# Antibody side-chain swaps against CheX

The target is CheX protein from Rhodobacterales: MMTITYKLPGHLDSAVAAPLASELTDRCGQPICIDAGEVTFVGTLPLQILVAARKQWAEDEQSFQIAPLSQAFVASVEGLGVSLQDINATDTGLAAGEGRA

The starting antibody Fv, with heavy (H:) and light (L:) chains each numbered sequentially and target residues left unprefixed: VH: EVQLQESGPSLVKPSQTLSLTCSVTGDSVSGKPASWIRKFPGNKLEYMGYISRSGKTTYHPSLKSRISITRDTSKNQYYLQLNSVTTEDTATYYCARNMLAYWGQGTSVTVSS VL: DIVLTQSPATLSVTPGDSVSLSCRASQSIINALHWYQQKSHESPRLLIKYASQLESGIPSRFSGSGSGTDFTLSINSVETEDFGMYFCQQSFSRLYTFGGGTKLEIK

Predicted starting complex, target first:
Amino acid sequence: MMTITYKLPGHLDSAVAAPLASELTDRCGQPICIDAGEVTFVGTLPLQILVAARKQWAEDEQSFQIAPLSQAFVASVEGLGVSLQDINATDTGLAAGEGRA
Amino acid sequence: EVQLQESGPSLVKPSQTLSLTCSVTGDSVSGKPASWIRKFPGNKLEYMGYISRSGKTTYHPSLKSRISITRDTSKNQYYLQLNSVTTEDTATYYCARNMLAYWGQGTSVTVSS
Amino acid sequence: DIVLTQSPATLSVTPGDSVSLSCRASQSIINALHWYQQKSHESPRLLIKYASQLESGIPSRFSGSGSGTDFTLSINSVETEDFGMYFCQQSFSRLYTFGGGTKLEIK
């Protein structure tokens, strides 16, 4: 199994934090790509879970990627003071460094 | 600061088993993954395999019948065993951690009669 | 296996030149592409992780770009210490693979 894709629900508030943590825990031990393309909102607790998951995958030495991104996802994450690089979130159509140097 | 150092024989005869050790200082190997990589003459790198946090292994398909990666937490070491070697296994062997950010110095192994 | 094709195989330059090294993946790996330098008789040294993230302690003349299948390592104003082999490596799959390398040598 090469890479697991997991699609985030559209509205990530505190109510979905525990299910989110459970879904990520079930997928540990292999590379993951998280689809944030339809996200409309990210609250603080779900964001902390994504940050923690990024660290867990790094400790497992497995790649952790978030792509594609919605505008709302980007705005929520940056508005909460987390850089997209900290959770390796990149827009596949507009990712930094895509194209010619 | 985490340091890795490979050790083992520099010369192995064809059909023998190559056994290498990766000694770790500055961190524990308990619950910690690691990788083995080799560089052939001509500067070609091959990822050989990986041992996970839980001790599960993933091996390059071409090596799967001959390779074993293990660890010993009491000695703080990882091990590579490669059975039935041929001259094509002549390479420099590395252990690495942290998504290949930390590499050992490498150990050169020649397989020759 | 995810195949990484590096080009050119050899790049001959004079110190002070600016250069770009290419790595192409056989399928999209999003940004799970990393760049290493290896000098003679040394271990590989991580330069760039996740296509564009400069590793701590690496000079800022190194930069990386790209996503999906096409990736570039750029060196602005090559220094004499930069000569050696450069490899790309993907971590998109559990079985990491490396490119064939680009040798950067003095003209």

All structures and binding effects here are computed rather than measured, and may be mistaken.

## Trial 1

What do L:S93A and L:R94V do in CDR-L3? The serine grazes T3 and P31, while the arginine hydrogen-bonds to G29's backbone.

Result: Predicted binding is greatly improved, and both swaps are kept. L:A93 rests on M2, and L:V94 packs against M1 and P31, forming a backbone hydrogen bond with M1. L:F92 gains contacts with M2 and T3. Compact nonpolar residues probably suit this greasy N-terminal patch.

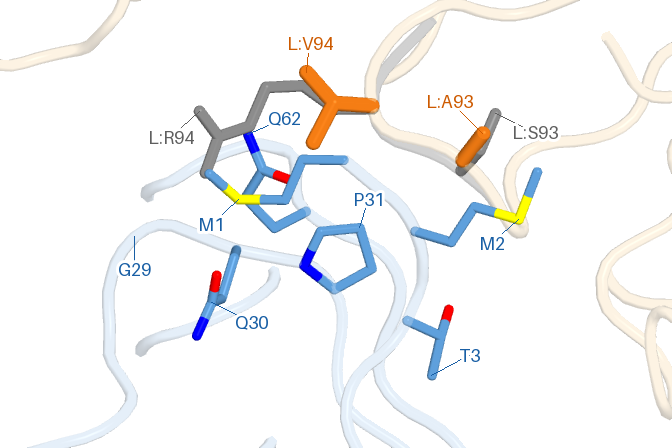
L:R94V and L:S93A near M1, M2 and P31, with old side chains gray, new ones orange and target residues blue. In every panel, a dashed line is a polar contact in that particular model; the text follows the consensus of the predictions, so the two can differ.

## Trial 2

How do L:A93H and L:Y96G fare? The alanine contacts M2, and the tyrosine brushes E61.

Result: The pair is predicted to diminish binding. Histidine reaches M1 and M2, but glycine makes no lasting contact, and L:I2 and L:F92 lose M2. Either swap could be unsettling the loop.

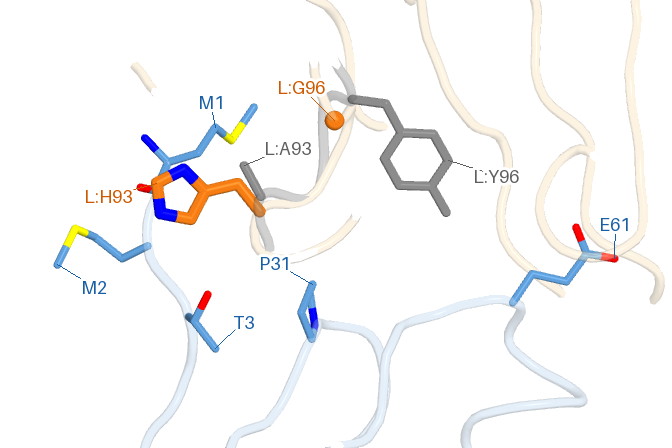
L:A93H and L:Y96G with M1, M2 and E61.

## Trial 3

What about L:Y50R with L:F92Y? In CDR-L2, L:Y50 lies against Q65 and N88 and hydrogen-bonds to F64's backbone. L:F92 packs on M2 and T3, bonding to T3 through its backbone.

Result: Predicted binding is sharply reduced. The arginine sits near R54, where like charges may repel, and L:Y92 keeps T3 but loses M2. Both could contribute.

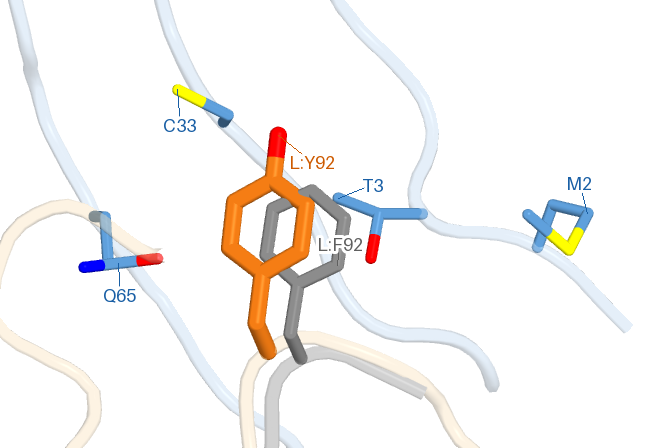
L:F92Y with M2, T3 and Q65.

## Trial 4

What follows from L:A93S and L:V94L? The alanine touches M2, while the valine holds M1 and P31.

Result: A large drop in binding is predicted. Both new residues merely skim the target, and the backbone bond to M1 disappears. Leucine's longer shape may fit poorly here.

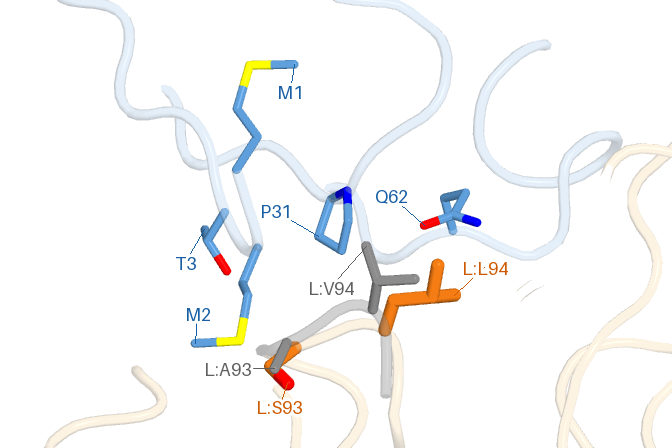
L:V94L and L:A93S with M1, M2 and P31.

## Trial 5

How does CDR-H3 respond to H:R97Q and H:N98Q? The arginine just reaches E61, and the asparagine's backbone hydrogen-bonds to it.

Result: Predicted binding is much reduced. The contacts stay the same, so they do not explain the loss.

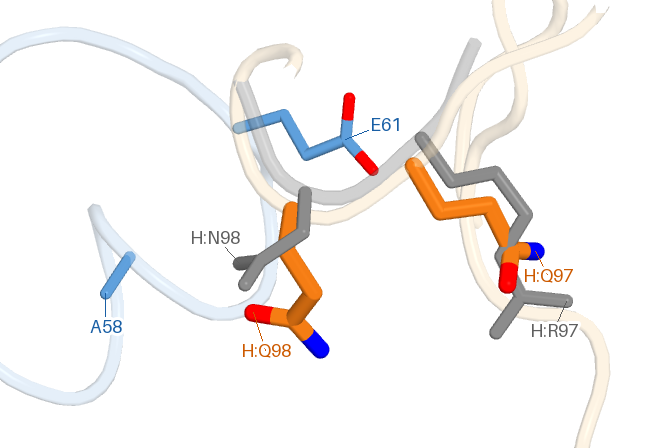
H:N98Q and H:R97Q with A58 and E61.

## Trial 6

What does L:N31Y do in CDR-L1? The asparagine hydrogen-bonds to T90 and, through its backbone, to Q65.

Result: This swap is predicted to boost binding and joins the best design so far. Tyrosine keeps the Q65 bond, packs against Q65, T90 and T92, and hydrogen-bonds to the backbones of I66 and N88. Its ring and hydroxyl seem to bridge a target strand and the neighboring loop.

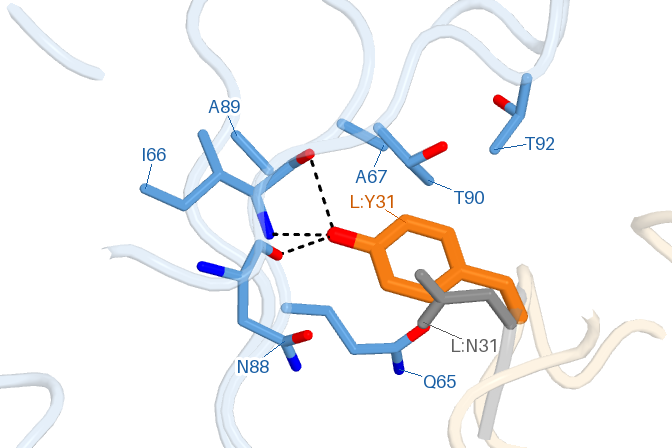
L:N31Y with Q65, I66, N88, T90 and T92.

## Trial 7

What happens with L:F92N and L:A93V? Both current residues lean on M2, and the phenylalanine also engages T3.

Result: Predicted binding is reduced. Asparagine hydrogen-bonds to T3 and Q65, but packing on M2 and L:V94's bond to M1 are lost. The polar contacts apparently cannot compensate, though the valine may share responsibility.

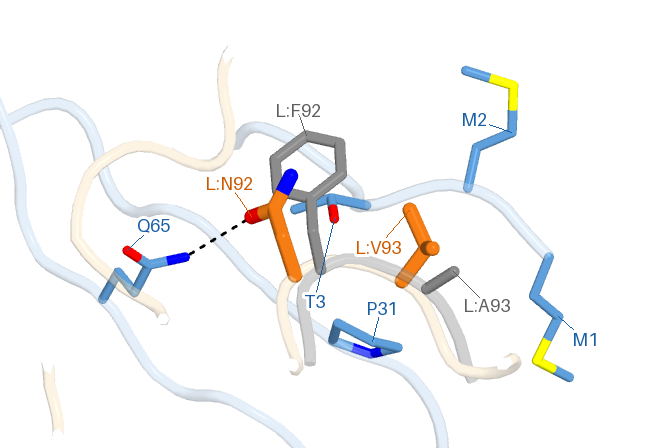
L:F92N and L:A93V with M1, M2, T3 and Q65.

## Trial 8

What does L:A93S do alone, where alanine touches M2?

Result: Predicted binding is essentially unchanged, and alanine stays. Serine contacts M2 too, so either small residue seems to fit. This points to L:94 as the main cause of both the gain in trial 1 and the loss in trial 4.

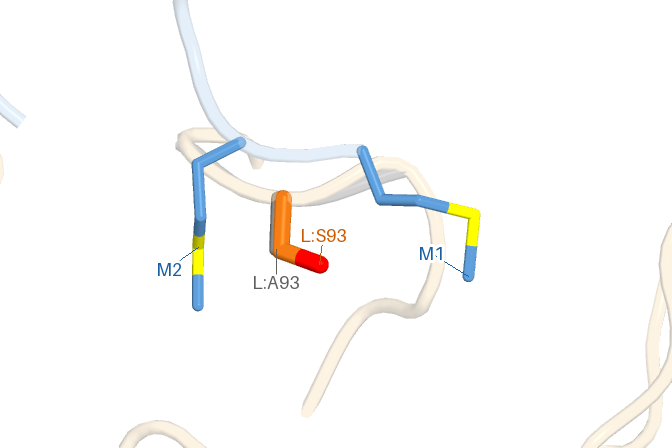
L:A93S with M1 and M2.

## Trial 9

How do L:F92D and L:Y96W compare with the best design so far? The phenylalanine covers M2 and T3, and the tyrosine hydrogen-bonds to E61's backbone.

Result: Together they are predicted to diminish binding. Aspartate bonds to T3 and Q65 and forms a salt bridge with R100, while tryptophan only grazes E61. As in trial 7, the hold on M1 and M2 loosens, which may outweigh the new bonds.

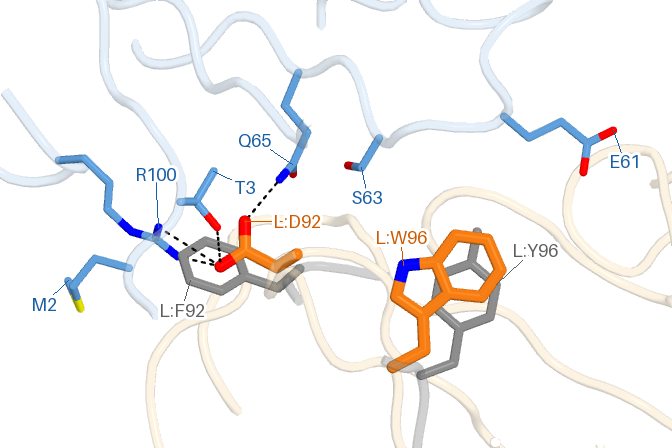
L:F92D and L:Y96W with M2, T3, E61, Q65 and R100.

## Trial 10

What is the effect of H:M99I in CDR-H3? The methionine stretches across E61, Q62 and S63, with a backbone hydrogen bond to E61.

Result: Predicted binding is reduced. Isoleucine retains only the packing on E61. Being shorter and branched, it probably cannot follow the target loop as flexible methionine does.

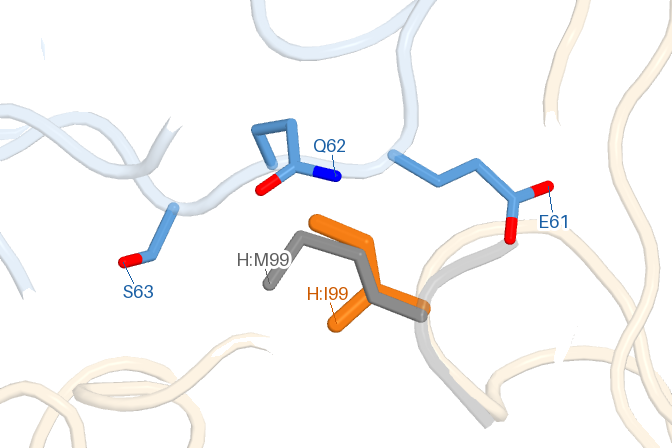
H:M99I with E61, Q62 and S63.

## Trial 11

What about H:P33H in CDR-H1, where proline sits against D60 and E61?

Result: The swap is predicted to diminish binding substantially. Histidine hydrogen-bonds to E61 and to E59's backbone, but both it and H:R53 lack the former packing on D60. Proline's compact, rigid ring may matter more than extra bonds.

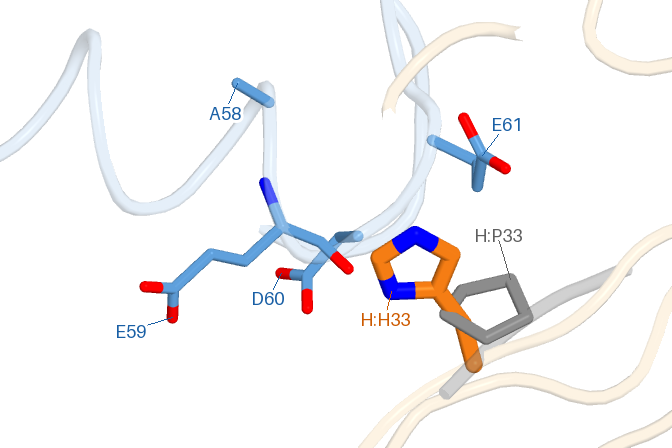
H:P33H with E59, D60 and E61.

## Trial 12

What does L:Y50S change? The tyrosine spans S63, Q65 and N88 and hydrogen-bonds to F64's backbone.

Result: Predicted binding falls steeply. Serine keeps only a faint contact with N88. It has a hydroxyl too, but likely needs the ring to cover this surface and reach F64.

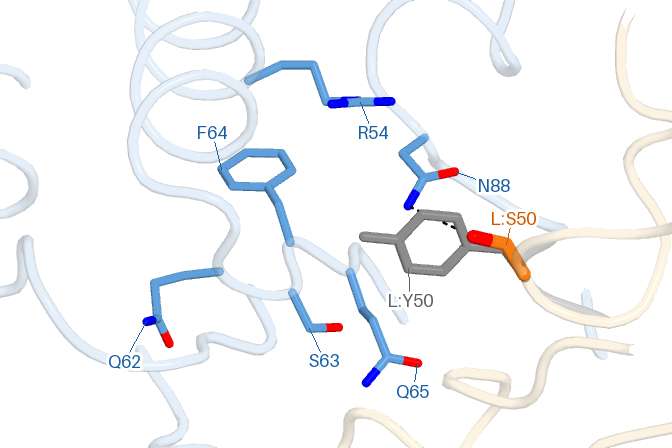
L:Y50S with S63, F64, Q65 and N88.

## Trial 13

How do H:P33Y and H:R97F fare? The proline abuts D60 and E61, and the arginine lightly touches E61.

Result: Predicted binding is greatly reduced, and the model cannot place the antibody reliably. Crowding or the loss of a positive charge near this acidic patch could be responsible, but both are guesses.

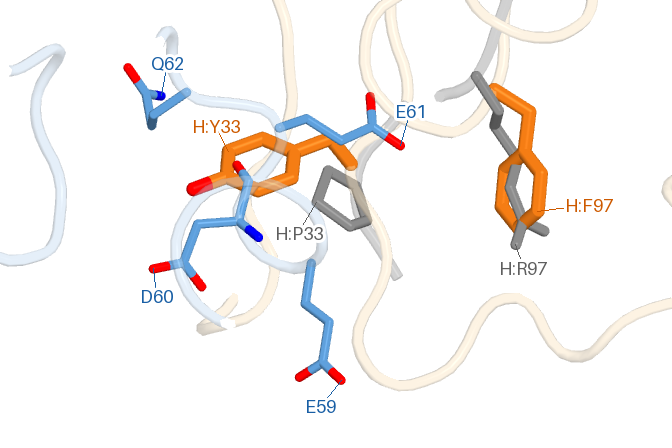
H:P33Y and H:R97F laid onto the earlier design's pose, with E59, D60 and E61.

## Trial 14

What comes of L:S91R in CDR-L3, where serine brushes P31 and S63?

Result: Binding is predicted to weaken. Arginine bonds to E61's backbone and uses its own backbone to bond to S63. However, H:R53, H:M99 and L:I2 each lose a contact, suggesting that its bulk displaces other parts of the interface.

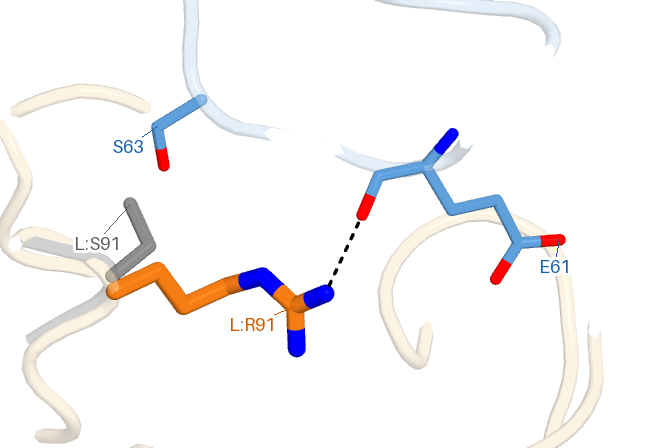
L:S91R with E61 and S63.

## Trial 15

What do H:R53K and H:R97G do? In CDR-H2, H:R53 packs against E59 and D60 and forms salt bridges with both, while H:R97 grazes E61.

Result: Predicted binding is strongly reduced, with no dependable structure to explain it. All three variants replacing H:R97 fare poorly, hinting that it matters, but each carries a second swap.

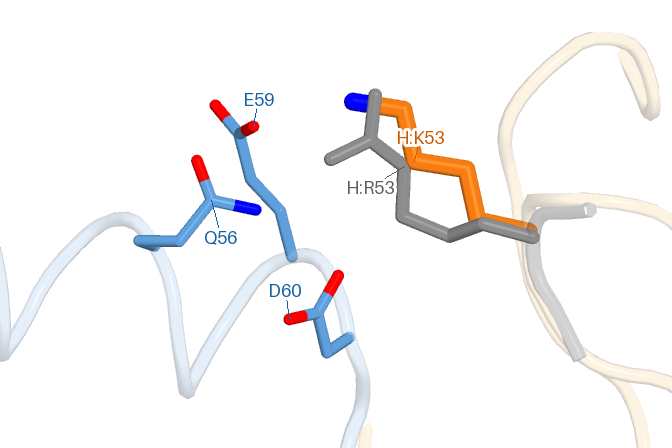
H:R53K laid onto the earlier design's pose, with Q56, E59 and D60.

## Trial 16

What happens with H:Y50N and H:N98G? The CDR-H2 tyrosine hydrogen-bonds to Q62, and the asparagine's backbone bonds to E61.

Result: Predicted binding is improved, and both swaps carry forward. Glycine preserves the E61 bond, H:N50 has no stable target contact, and the light chain lets go of T92. These contacts do not explain the gain, and neither swap can be credited alone.

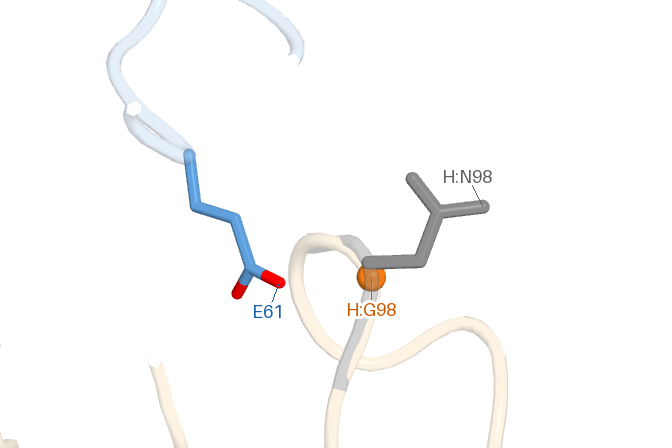
H:N98G with E61.

## Trial 17

What does L:A32G do in CDR-L1, where alanine's backbone hydrogen-bonds to Q65?

Result: It is predicted to diminish binding. The bond survives, but L:Y50 and L:S91 lose S63, and L:Q53 loses Q85. Alanine's methyl group may steady the surrounding loops.

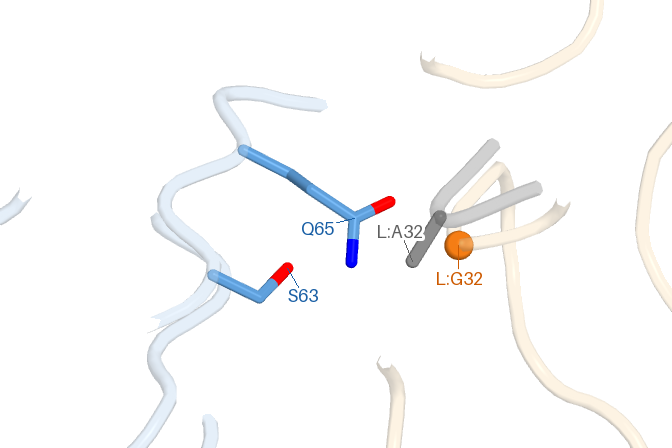
L:A32G with S63 and Q65.

## What does CheX want from a binder?

The best design comes from trial 16 and carries L:N31Y, L:S93A, L:R94V, H:Y50N and H:N98G. Its predicted binding is greatly improved over the start.

Its sequence: VH: EVQLQESGPSLVKPSQTLSLTCSVTGDSVSGKPASWIRKFPGNKLEYMGNISRSGKTTYHPSLKSRISITRDTSKNQYYLQLNSVTTEDTATYYCARGMLAYWGQGTSVTVSS VL: DIVLTQSPATLSVTPGDSVSLSCRASQSIIYALHWYQQKSHESPRLLIKYASQLESGIPSRFSGSGSGTDFTLSINSVETEDFGMYFCQQSFAVLYTFGGGTKLEIK

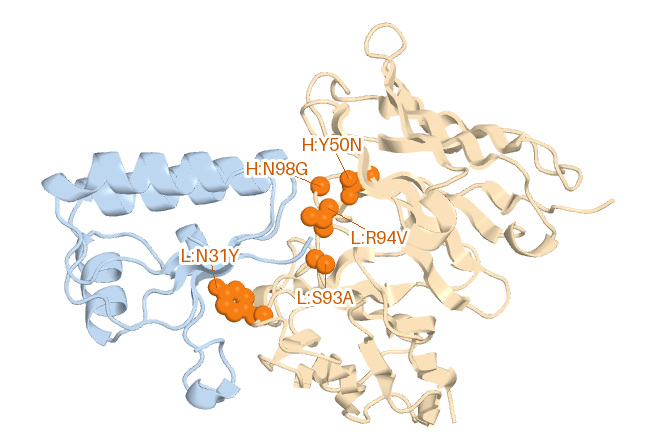
The final complex, with the target pale blue, the binder pale orange and side chains that differ from the start as orange spheres.

At M1, M2, T3 and P31, the predictions favor nonpolar packing backed by backbone hydrogen bonds: valine at L:94, a small residue at L:93 and probably phenylalanine at L:92. Along S63 to I66 and the loop around N88, they favor tyrosines at L:31 and L:50, supported by alanine at L:32 and a small side chain at L:91.

Around E59 to Q62, they favor proline at H:33 and methionine at H:99. The arginines at H:53, which pairs with D60, and H:97 look worth keeping, though neither is swapped alone. H:G98 with H:N50 is favored as a pair.

The predictions argue against bulk at H:33 and L:91, leucine at L:94, and possibly positive charge near R54. Above all, they discourage trading snug packing for extra polar contacts.